# Reading a minibinder interface, one side chain at a time

The target is a PEP-utilising enzyme mobile domain-containing protein, possibly just one domain of it. Its binding site combines a largely hydrophobic helical surface with loops whose backbone is available for hydrogen bonding.

Target sequence: MSTKILQGLGVSAGVATGSIRQVKGAEDGARFKEGEILVTKITDPTMVIMMNKAAGIVCDIGGMTSHPSIISRELGIPCIVNAKEATIKLKDGQTVSINGTTGEIFLD

The starting design, a 94-residue minibinder: MTPEELRLAREVAEDLVREARRQAREEGLGLDGYPGKIDLGPYPRARNGRPRLIVEGMVARPADPDDPDDPADYIQVTFLLDADEIRARAARLR

Modelled complex:
Amino acid sequence: MSTKILQGLGVSAGVATGSIRQVKGAEDGARFKEGEILVTKITDPTMVIMMNKAAGIVCDIGGMTSHPSIISRELGIPCIVNAKEATIKLKDGQTVSINGTTGEIFLD
Amino acid sequence: MTPEELRLAREVAEDLVREARRQAREEGLGLDGYPGKIDLGPYPRARNGRPRLIVEGMVARPADPDDPDDPADYIQVTFLLDADEIRARAARLR
């Protein structure tokens, strides 16, 4: 059973399912696991290693020219930006599915 | 990247701050009172054997840590550029 819980701007196509991992900065890289869904306010260049391990990326803010948009497309990872409340509504350990084309986020 | 290429990349990033301000004004964001920031970082994978740099300019109003309803506002303008692309963009600024 899937329930749509957030909508953002899809900036890197694809569908991904994984466990939520909230990230505040590069220091979280040691605990970030391959295949998690990276959730943050916005990504920056210090996070590229974590982004490369992510199954998907969701940011509260950003647009088509933002770091998460540019890097996720280069990495081939589904990405949603401008989801606004992702860091508030998505909790570590929840399993979600994201659609980087439509911008939809579903709680599984 | 050579020191010269890094100097040119910083010039490109400063131009991206100007672009970020233009985008912020276009979108009606009140970011004019906040300083611009540049960022450069290596991208771990080459393209066609050419190393690339993440080149970024941004303007940002940071979140108020005491107010959960006052999130940060950002306009980031980011490119992945190799040395030739950095030189070409810098040349257009002259």

The binder sets three strands and their neighbouring loops against the site, meeting target P45, V48, H67 and I71 on the helices and I42, I61 and T65 in the loops. Each round makes one or more replacements in the current lead, the best binder so far. All structures and binding outcomes here come from computational prediction, and none has been measured.

## Round 1: Y43V + V77S

The binder's loop residue Y43 lies against target V48, I71, E74 and L75, while V77, on the third strand, grazes target T65. Together, the replacements are predicted to weaken binding severely, and no reliable binding pose emerges. Losing the broad aromatic ring is a plausible cause, but serine also favors strands less than valine, and the effects cannot be separated.

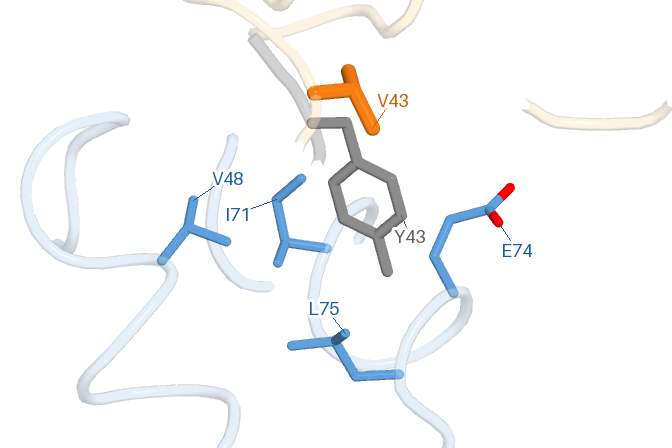
Y43V beside target V48, I71, E74 and L75, with the old side chain in gray, the new one in orange and target residues in blue. The close-ups each come from a single predicted structure, whose polar contacts are dashed; the discussion ignores those that don't recur across predictions.

## Round 2: Q76E

On the binder's third strand, Q76 touches target I42 and S66 and hydrogen-bonds to the backbone of T43 and H67, while its own backbone bonds to T65. Glutamate is predicted to weaken binding, and the binder's placement becomes uncertain. It keeps glutamine's shape but adds a charge and loses a hydrogen-bond donor, probably a poor trade beside backbone carbonyls.

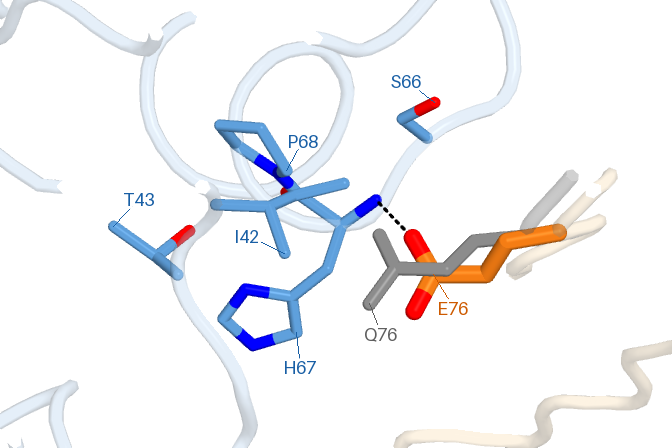
Q76E with target I42, T43, S66, H67 and P68.

## Round 3: V77L

Leucine enlarges binder V77, which only brushes target T65. Predicted binding is essentially unchanged, so the starting design remains the current lead. Leucine is just as peripheral. Elsewhere, binder D70, P71 and Y74 gain contacts with target K41, I61 and G62, respectively, and binder Q76 loses its bond to target T43, with no net benefit.

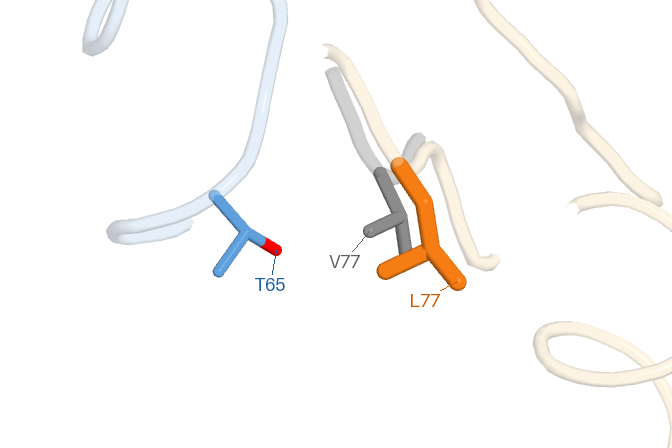
V77L next to target T65.

## Round 4: Q76V

This time a short, branched side chain replaces the glutamine that bonds to target T43 and H67. The replacement is predicted to weaken binding. There is no dependable pose to inspect, but valine presumably lacks both the reach and the polar tip for those bonds.

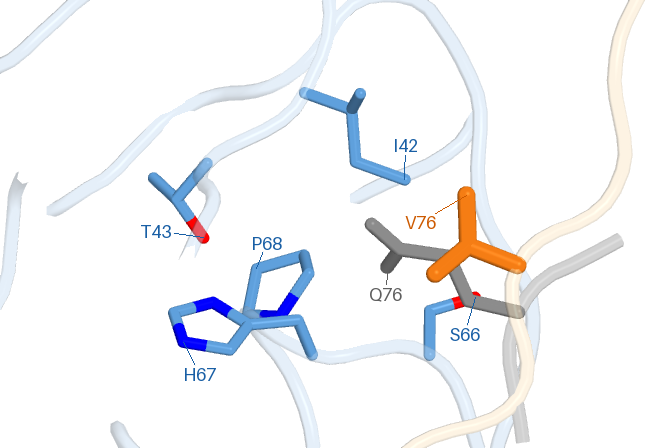
Q76V among target I42, T43, S66, H67 and P68.

## Round 5: D39V + T78Q

Binder D39, on the first strand, rests on target P45. Binder T78, on the third, pairs backbone to backbone with target T65, bonds to the backbone of H67 and touches H67 and I70. The combination is predicted to weaken binding greatly, leaving no credible pose. Glutamine may be too long for threonine's niche, although neither replacement is tested alone.

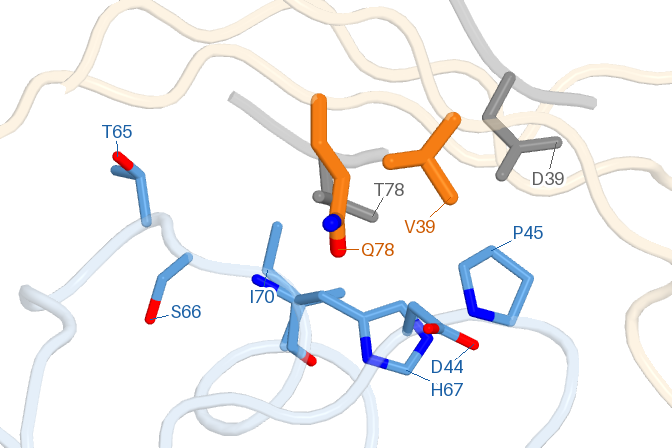
T78Q and D39V with target D44, P45, T65, S66, H67 and I70.

## Round 6: E56R

Here the charge is reversed at binder E56, a second-strand residue that skims target P45 and H67. Binding is predicted to weaken sharply, and the complex cannot be modelled with confidence. Arginine's bulk or positive charge may sit badly beside those two rings.

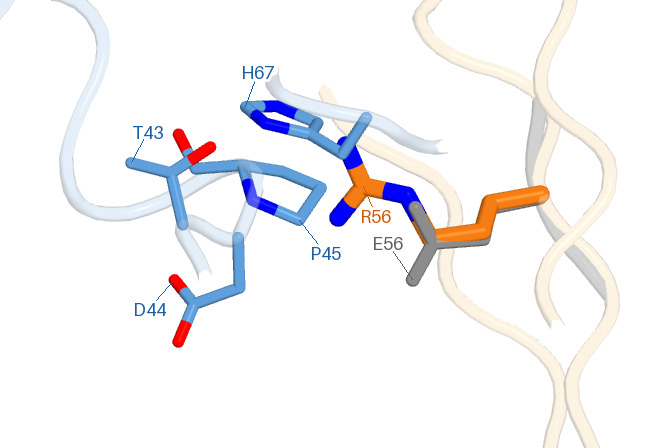
E56R laid onto the earlier design's pose, near target T43, D44, P45 and H67.

## Round 7: Y43K

Lysine takes the place of the binder tyrosine covering target V48, I71, E74 and L75. On its own, this is predicted to weaken binding drastically, with no trustworthy pose. Although lysine could in principle pair with target E74, this mostly hydrophobic patch seems to prefer a broad ring.

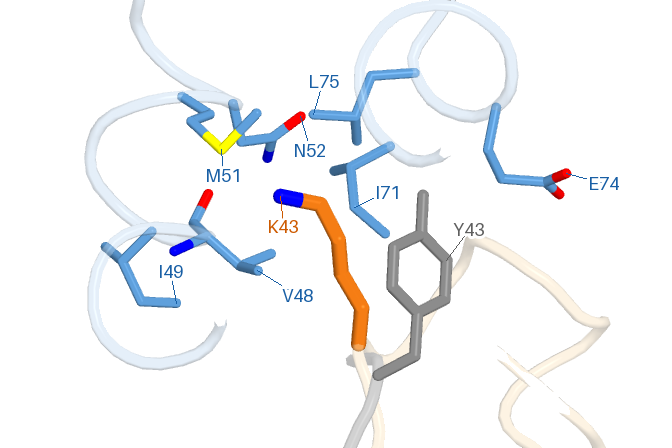
Y43K laid onto the earlier design's pose, with target residues including V48, I71, E74 and L75.

## Round 8: F79A

Binder F79 sits on the third strand and makes no lasting contact with the target. Trimming it to alanine is predicted to strengthen binding greatly, and the variant becomes the current lead. Alanine makes no lasting contact either, and binder L80 loses touch with target I71, so the contacts do not explain the gain. The strand may simply settle better within the binder.

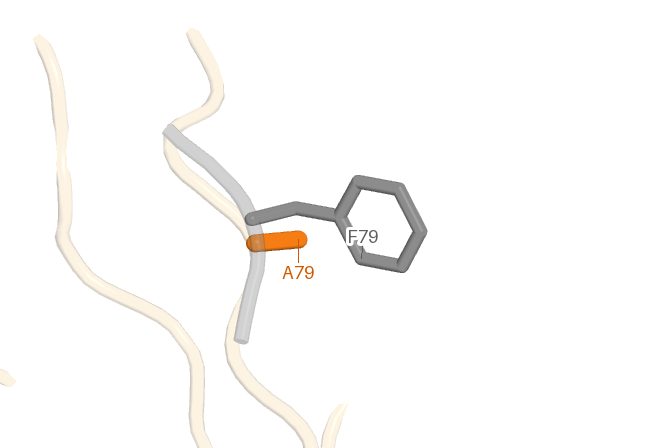
F79A, with no target residue close enough to be drawn.

## Round 9: Y74A

Another third-strand ring, binder Y74, leans on target I61. Its replacement with alanine is predicted to strengthen binding by a wide margin, and Y74A joins F79A in the current lead.

Alanine hardly reaches I61, but binder P71 now rests there, binder D70 forms a salt bridge with target K41, and the backbone of binder Q76 bonds to target T65. A small side chain may let the neighbouring loop sit closer. The D70 and P71 contacts also appear in round 3 without benefit, so they are unlikely to be the whole explanation.

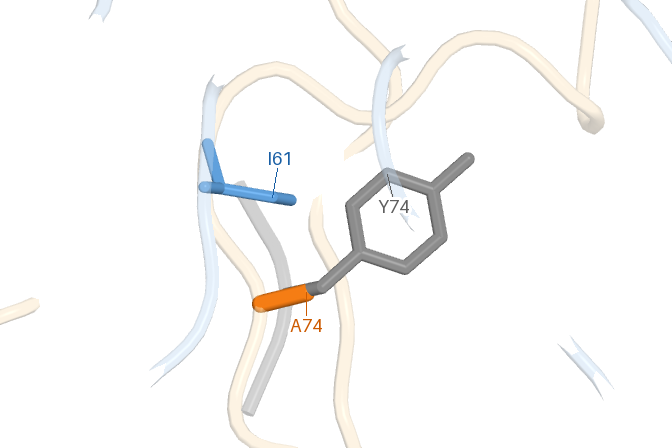
Y74A beside target I61.

## Round 10: I54M

From the binder's second strand, I54 presses against target P45 and I71. Methionine, though also hydrophobic, is predicted to weaken binding substantially. It keeps both partners and reaches target V48, and binder L80 regains I71, but binder Y43 loses target V48 and L75. The longer, more flexible chain may compete with the tyrosine for space.

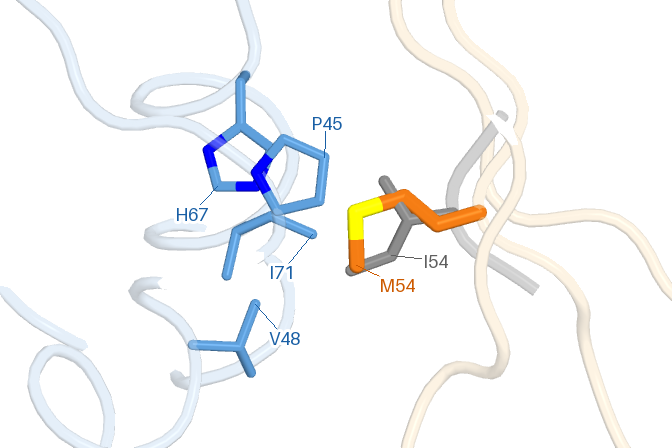
I54M with target P45, V48, H67 and I71.

## Round 11: D39T

Binder D39 touches target P45 and lies near the like-charged target D44. Neutral threonine leaves predicted binding about where it was and is not carried forward. It still touches P45, and the lack of benefit suggests that the charge repulsion costs little.

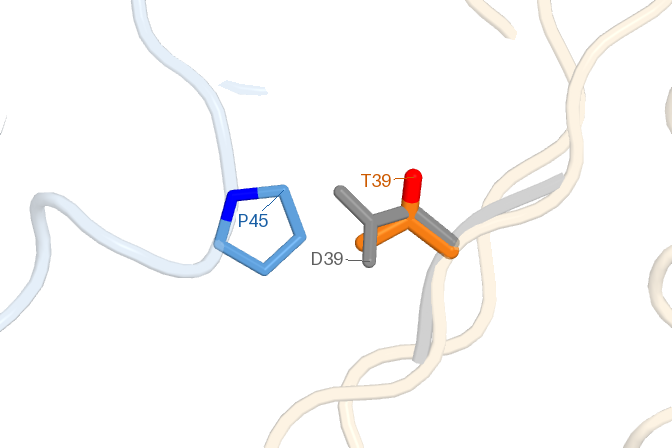
D39T next to target P45.

## Round 12: Q76L

In the current lead, Q76 nestles against target I42, S66 and H67 while bonding to the target's backbone. With leucine, binding is predicted to weaken severely, and no convincing pose remains. Alongside glutamate and valine, this suggests that the position needs glutamine's amide, and that filling the space is not enough.

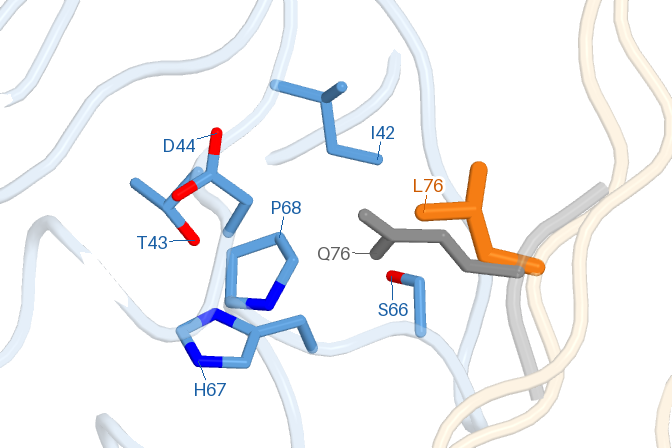
Q76L amid target I42, T43, D44, S66, H67 and P68.

## Round 13: I54L

Leucine keeps the volume of binder I54, which contacts target P45 and I71, but moves its branch point. Even this is predicted to weaken binding. Leucine adds target H67 and binder L80 regains I71, while binder Y43 and P71 lose target L75 and I61, respectively. Isoleucine's particular shape, or its preference for strands, probably matters.

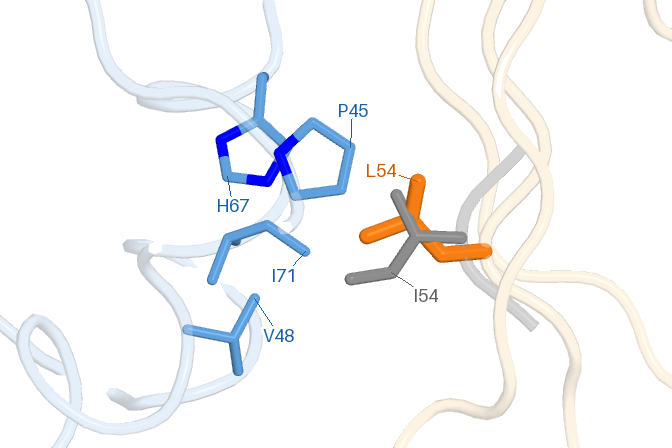
I54L against target P45, V48, H67 and I71.

## Round 14: A74R

A long, charged side chain replaces binder A74, which scarcely meets target I61. Arginine is predicted to weaken binding markedly, so alanine stays. The new residue lies on I61, but binder P71 loses that contact, binder D70 loses its salt bridge to target K41, and binder Y43 leaves target L75. As with tyrosine, bulk here appears to hinder the fit.

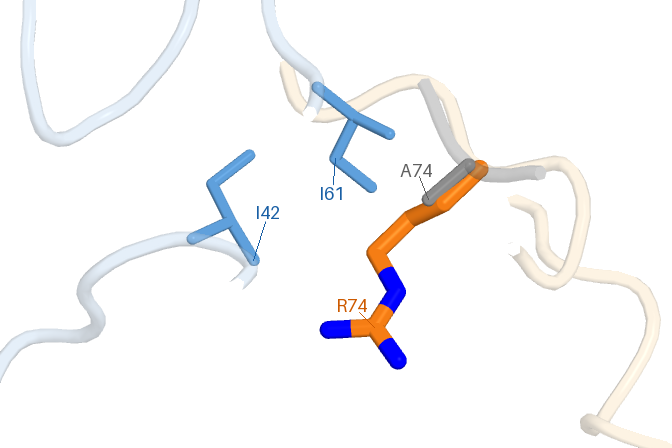
A74R near target I42 and I61.

## Round 15: D39S

Serine shrinks and neutralises binder D39, beside target P45 and D44. No appreciable change in binding is predicted, and aspartate is retained. Serine makes only glancing contact with P45, which implies that close packing from this position contributes little.

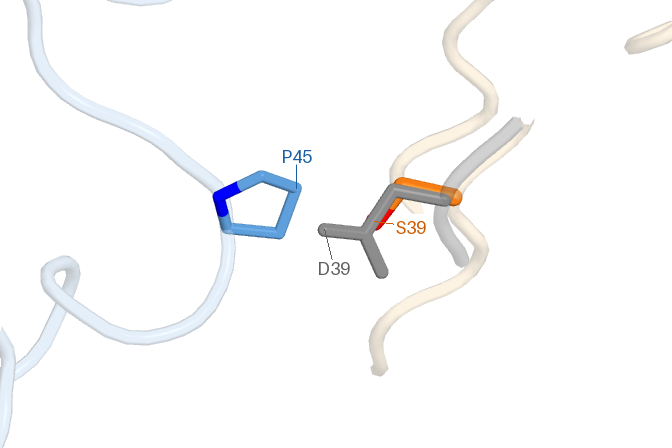
D39S beside target P45.

## Round 16: G41A + E56M

Binder G41, on the first strand, lightly touches target P45, and binder E56 does the same to P45 and H67. The pair is predicted to strengthen binding, and both replacements enter the current lead.

Methionine now packs against P45 and H67, while alanine stays marginal and binder Y43 loses target L75. A flexible, nonpolar chain plausibly suits those rings better than glutamate or arginine. Alanine may also steady its strand, so neither replacement can claim the credit alone.

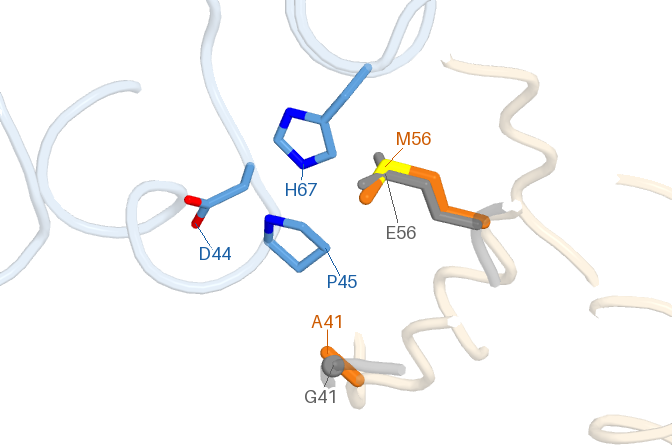
E56M and G41A with target D44, P45 and H67.

## Round 17: D39M

Binder D39, still resting on target P45, becomes a longer, nonpolar residue. Predicted binding holds steady, and the current lead is unchanged. Methionine touches target D44 as well as P45, and binder Y43 recovers target L75, so these extra contacts seem to be worth little.

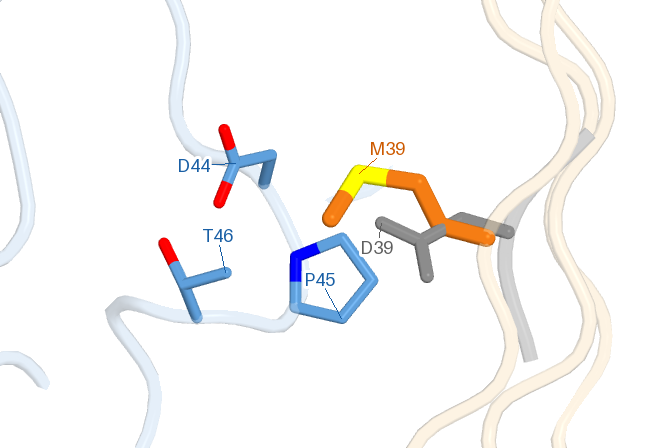
D39M alongside target D44, P45 and T46.

## Round 18: I54W

The largest side chain goes where binder I54 meets target P45 and I71. Tryptophan is predicted to weaken binding heavily. It keeps P45 but trades I71 for H67, while binder D39 loses P45 and binder M56 loses both P45 and H67. New contacts from binder T78 to target T65 and S66 do not compensate. The ring probably crowds out its neighbours.

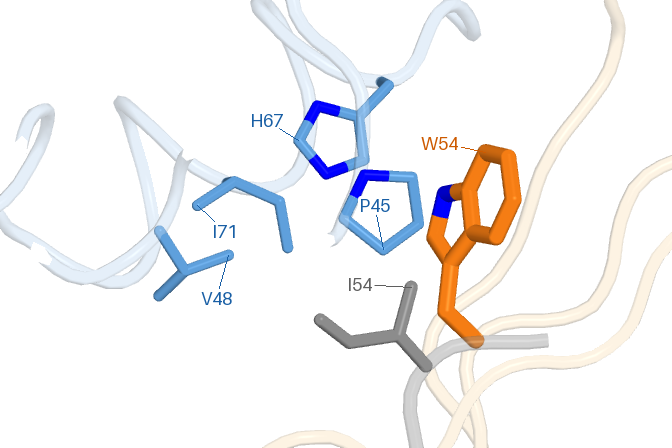
I54W with target P45, V48, H67 and I71.

## Round 19: A72R

Binder A72, early in the third strand, has only faint contact with target I61. Arginine is predicted to leave binding much the same and is not kept. Its contact is equally faint, perhaps because the side chain extends into solvent.

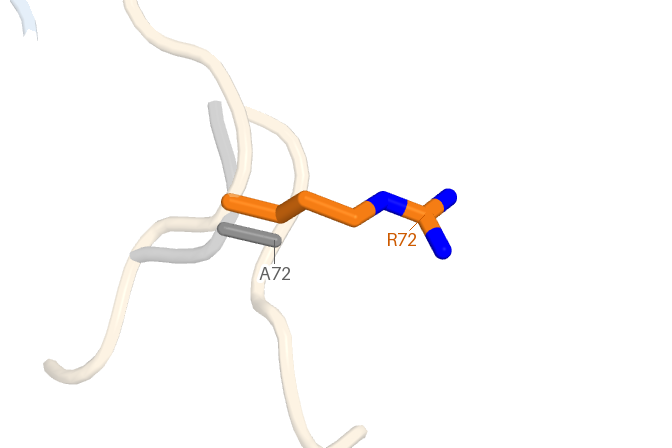
A72R, with no target residue near enough to be shown.

## What this target wants from a binder

The best design overall carries G41A + E56M + Y74A + F79A. It is predicted to bind far more strongly than the start, with a confidently modelled interface.

Final sequence: MTPEELRLAREVAEDLVREARRQAREEGLGLDGYPGKIDLAPYPRARNGRPRLIVMGMVARPADPDDPDDPADAIQVTALLDADEIRARAARLR

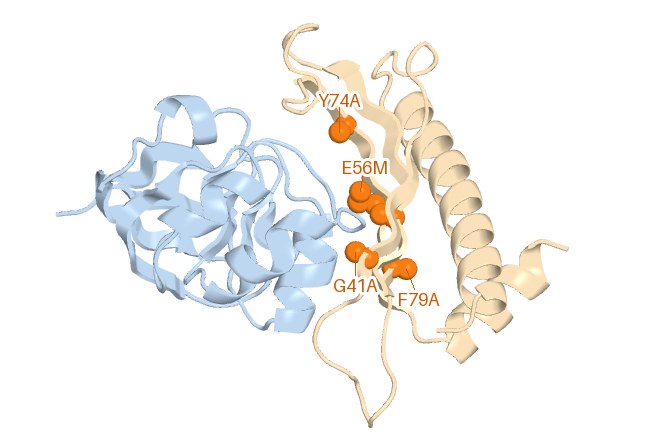
The final complex, with the target in pale blue, the binder in pale orange and side chains that differ from the start as orange spheres.

The predictions favor a binder strand that hydrogen-bonds to the target around T43, T65 and H67. Binder Q76 and T78 supply those bonds. Glutamine outperforms every alternative tried at 76, while the case for threonine at 78 rests on its contacts and a paired replacement.

Over the target's helices, the predictions favor hydrophobic side chains of the right shape: a tyrosine ring at binder position 43 for target V48 and I71, and isoleucine at 54 for target P45 and I71. Methionine at 56, tested only together with alanine at 41, covers target P45 and H67. Around these, binder P44 and L80 touch target V48 and E74, and binder R52 and D70 form salt bridges with target E74 and K41, respectively.

Small side chains are favored at binder positions 74 and 79, whereas 39, 72 and 77 tolerate the single replacements tried. The changes to avoid, by these predictions, are losing the amide at 76 or the ring at 43, reshaping 54, putting arginine at 56 and adding bulk at 74. More contact is not reliably better here: the largest predicted gains come from trimming aromatic side chains to alanine.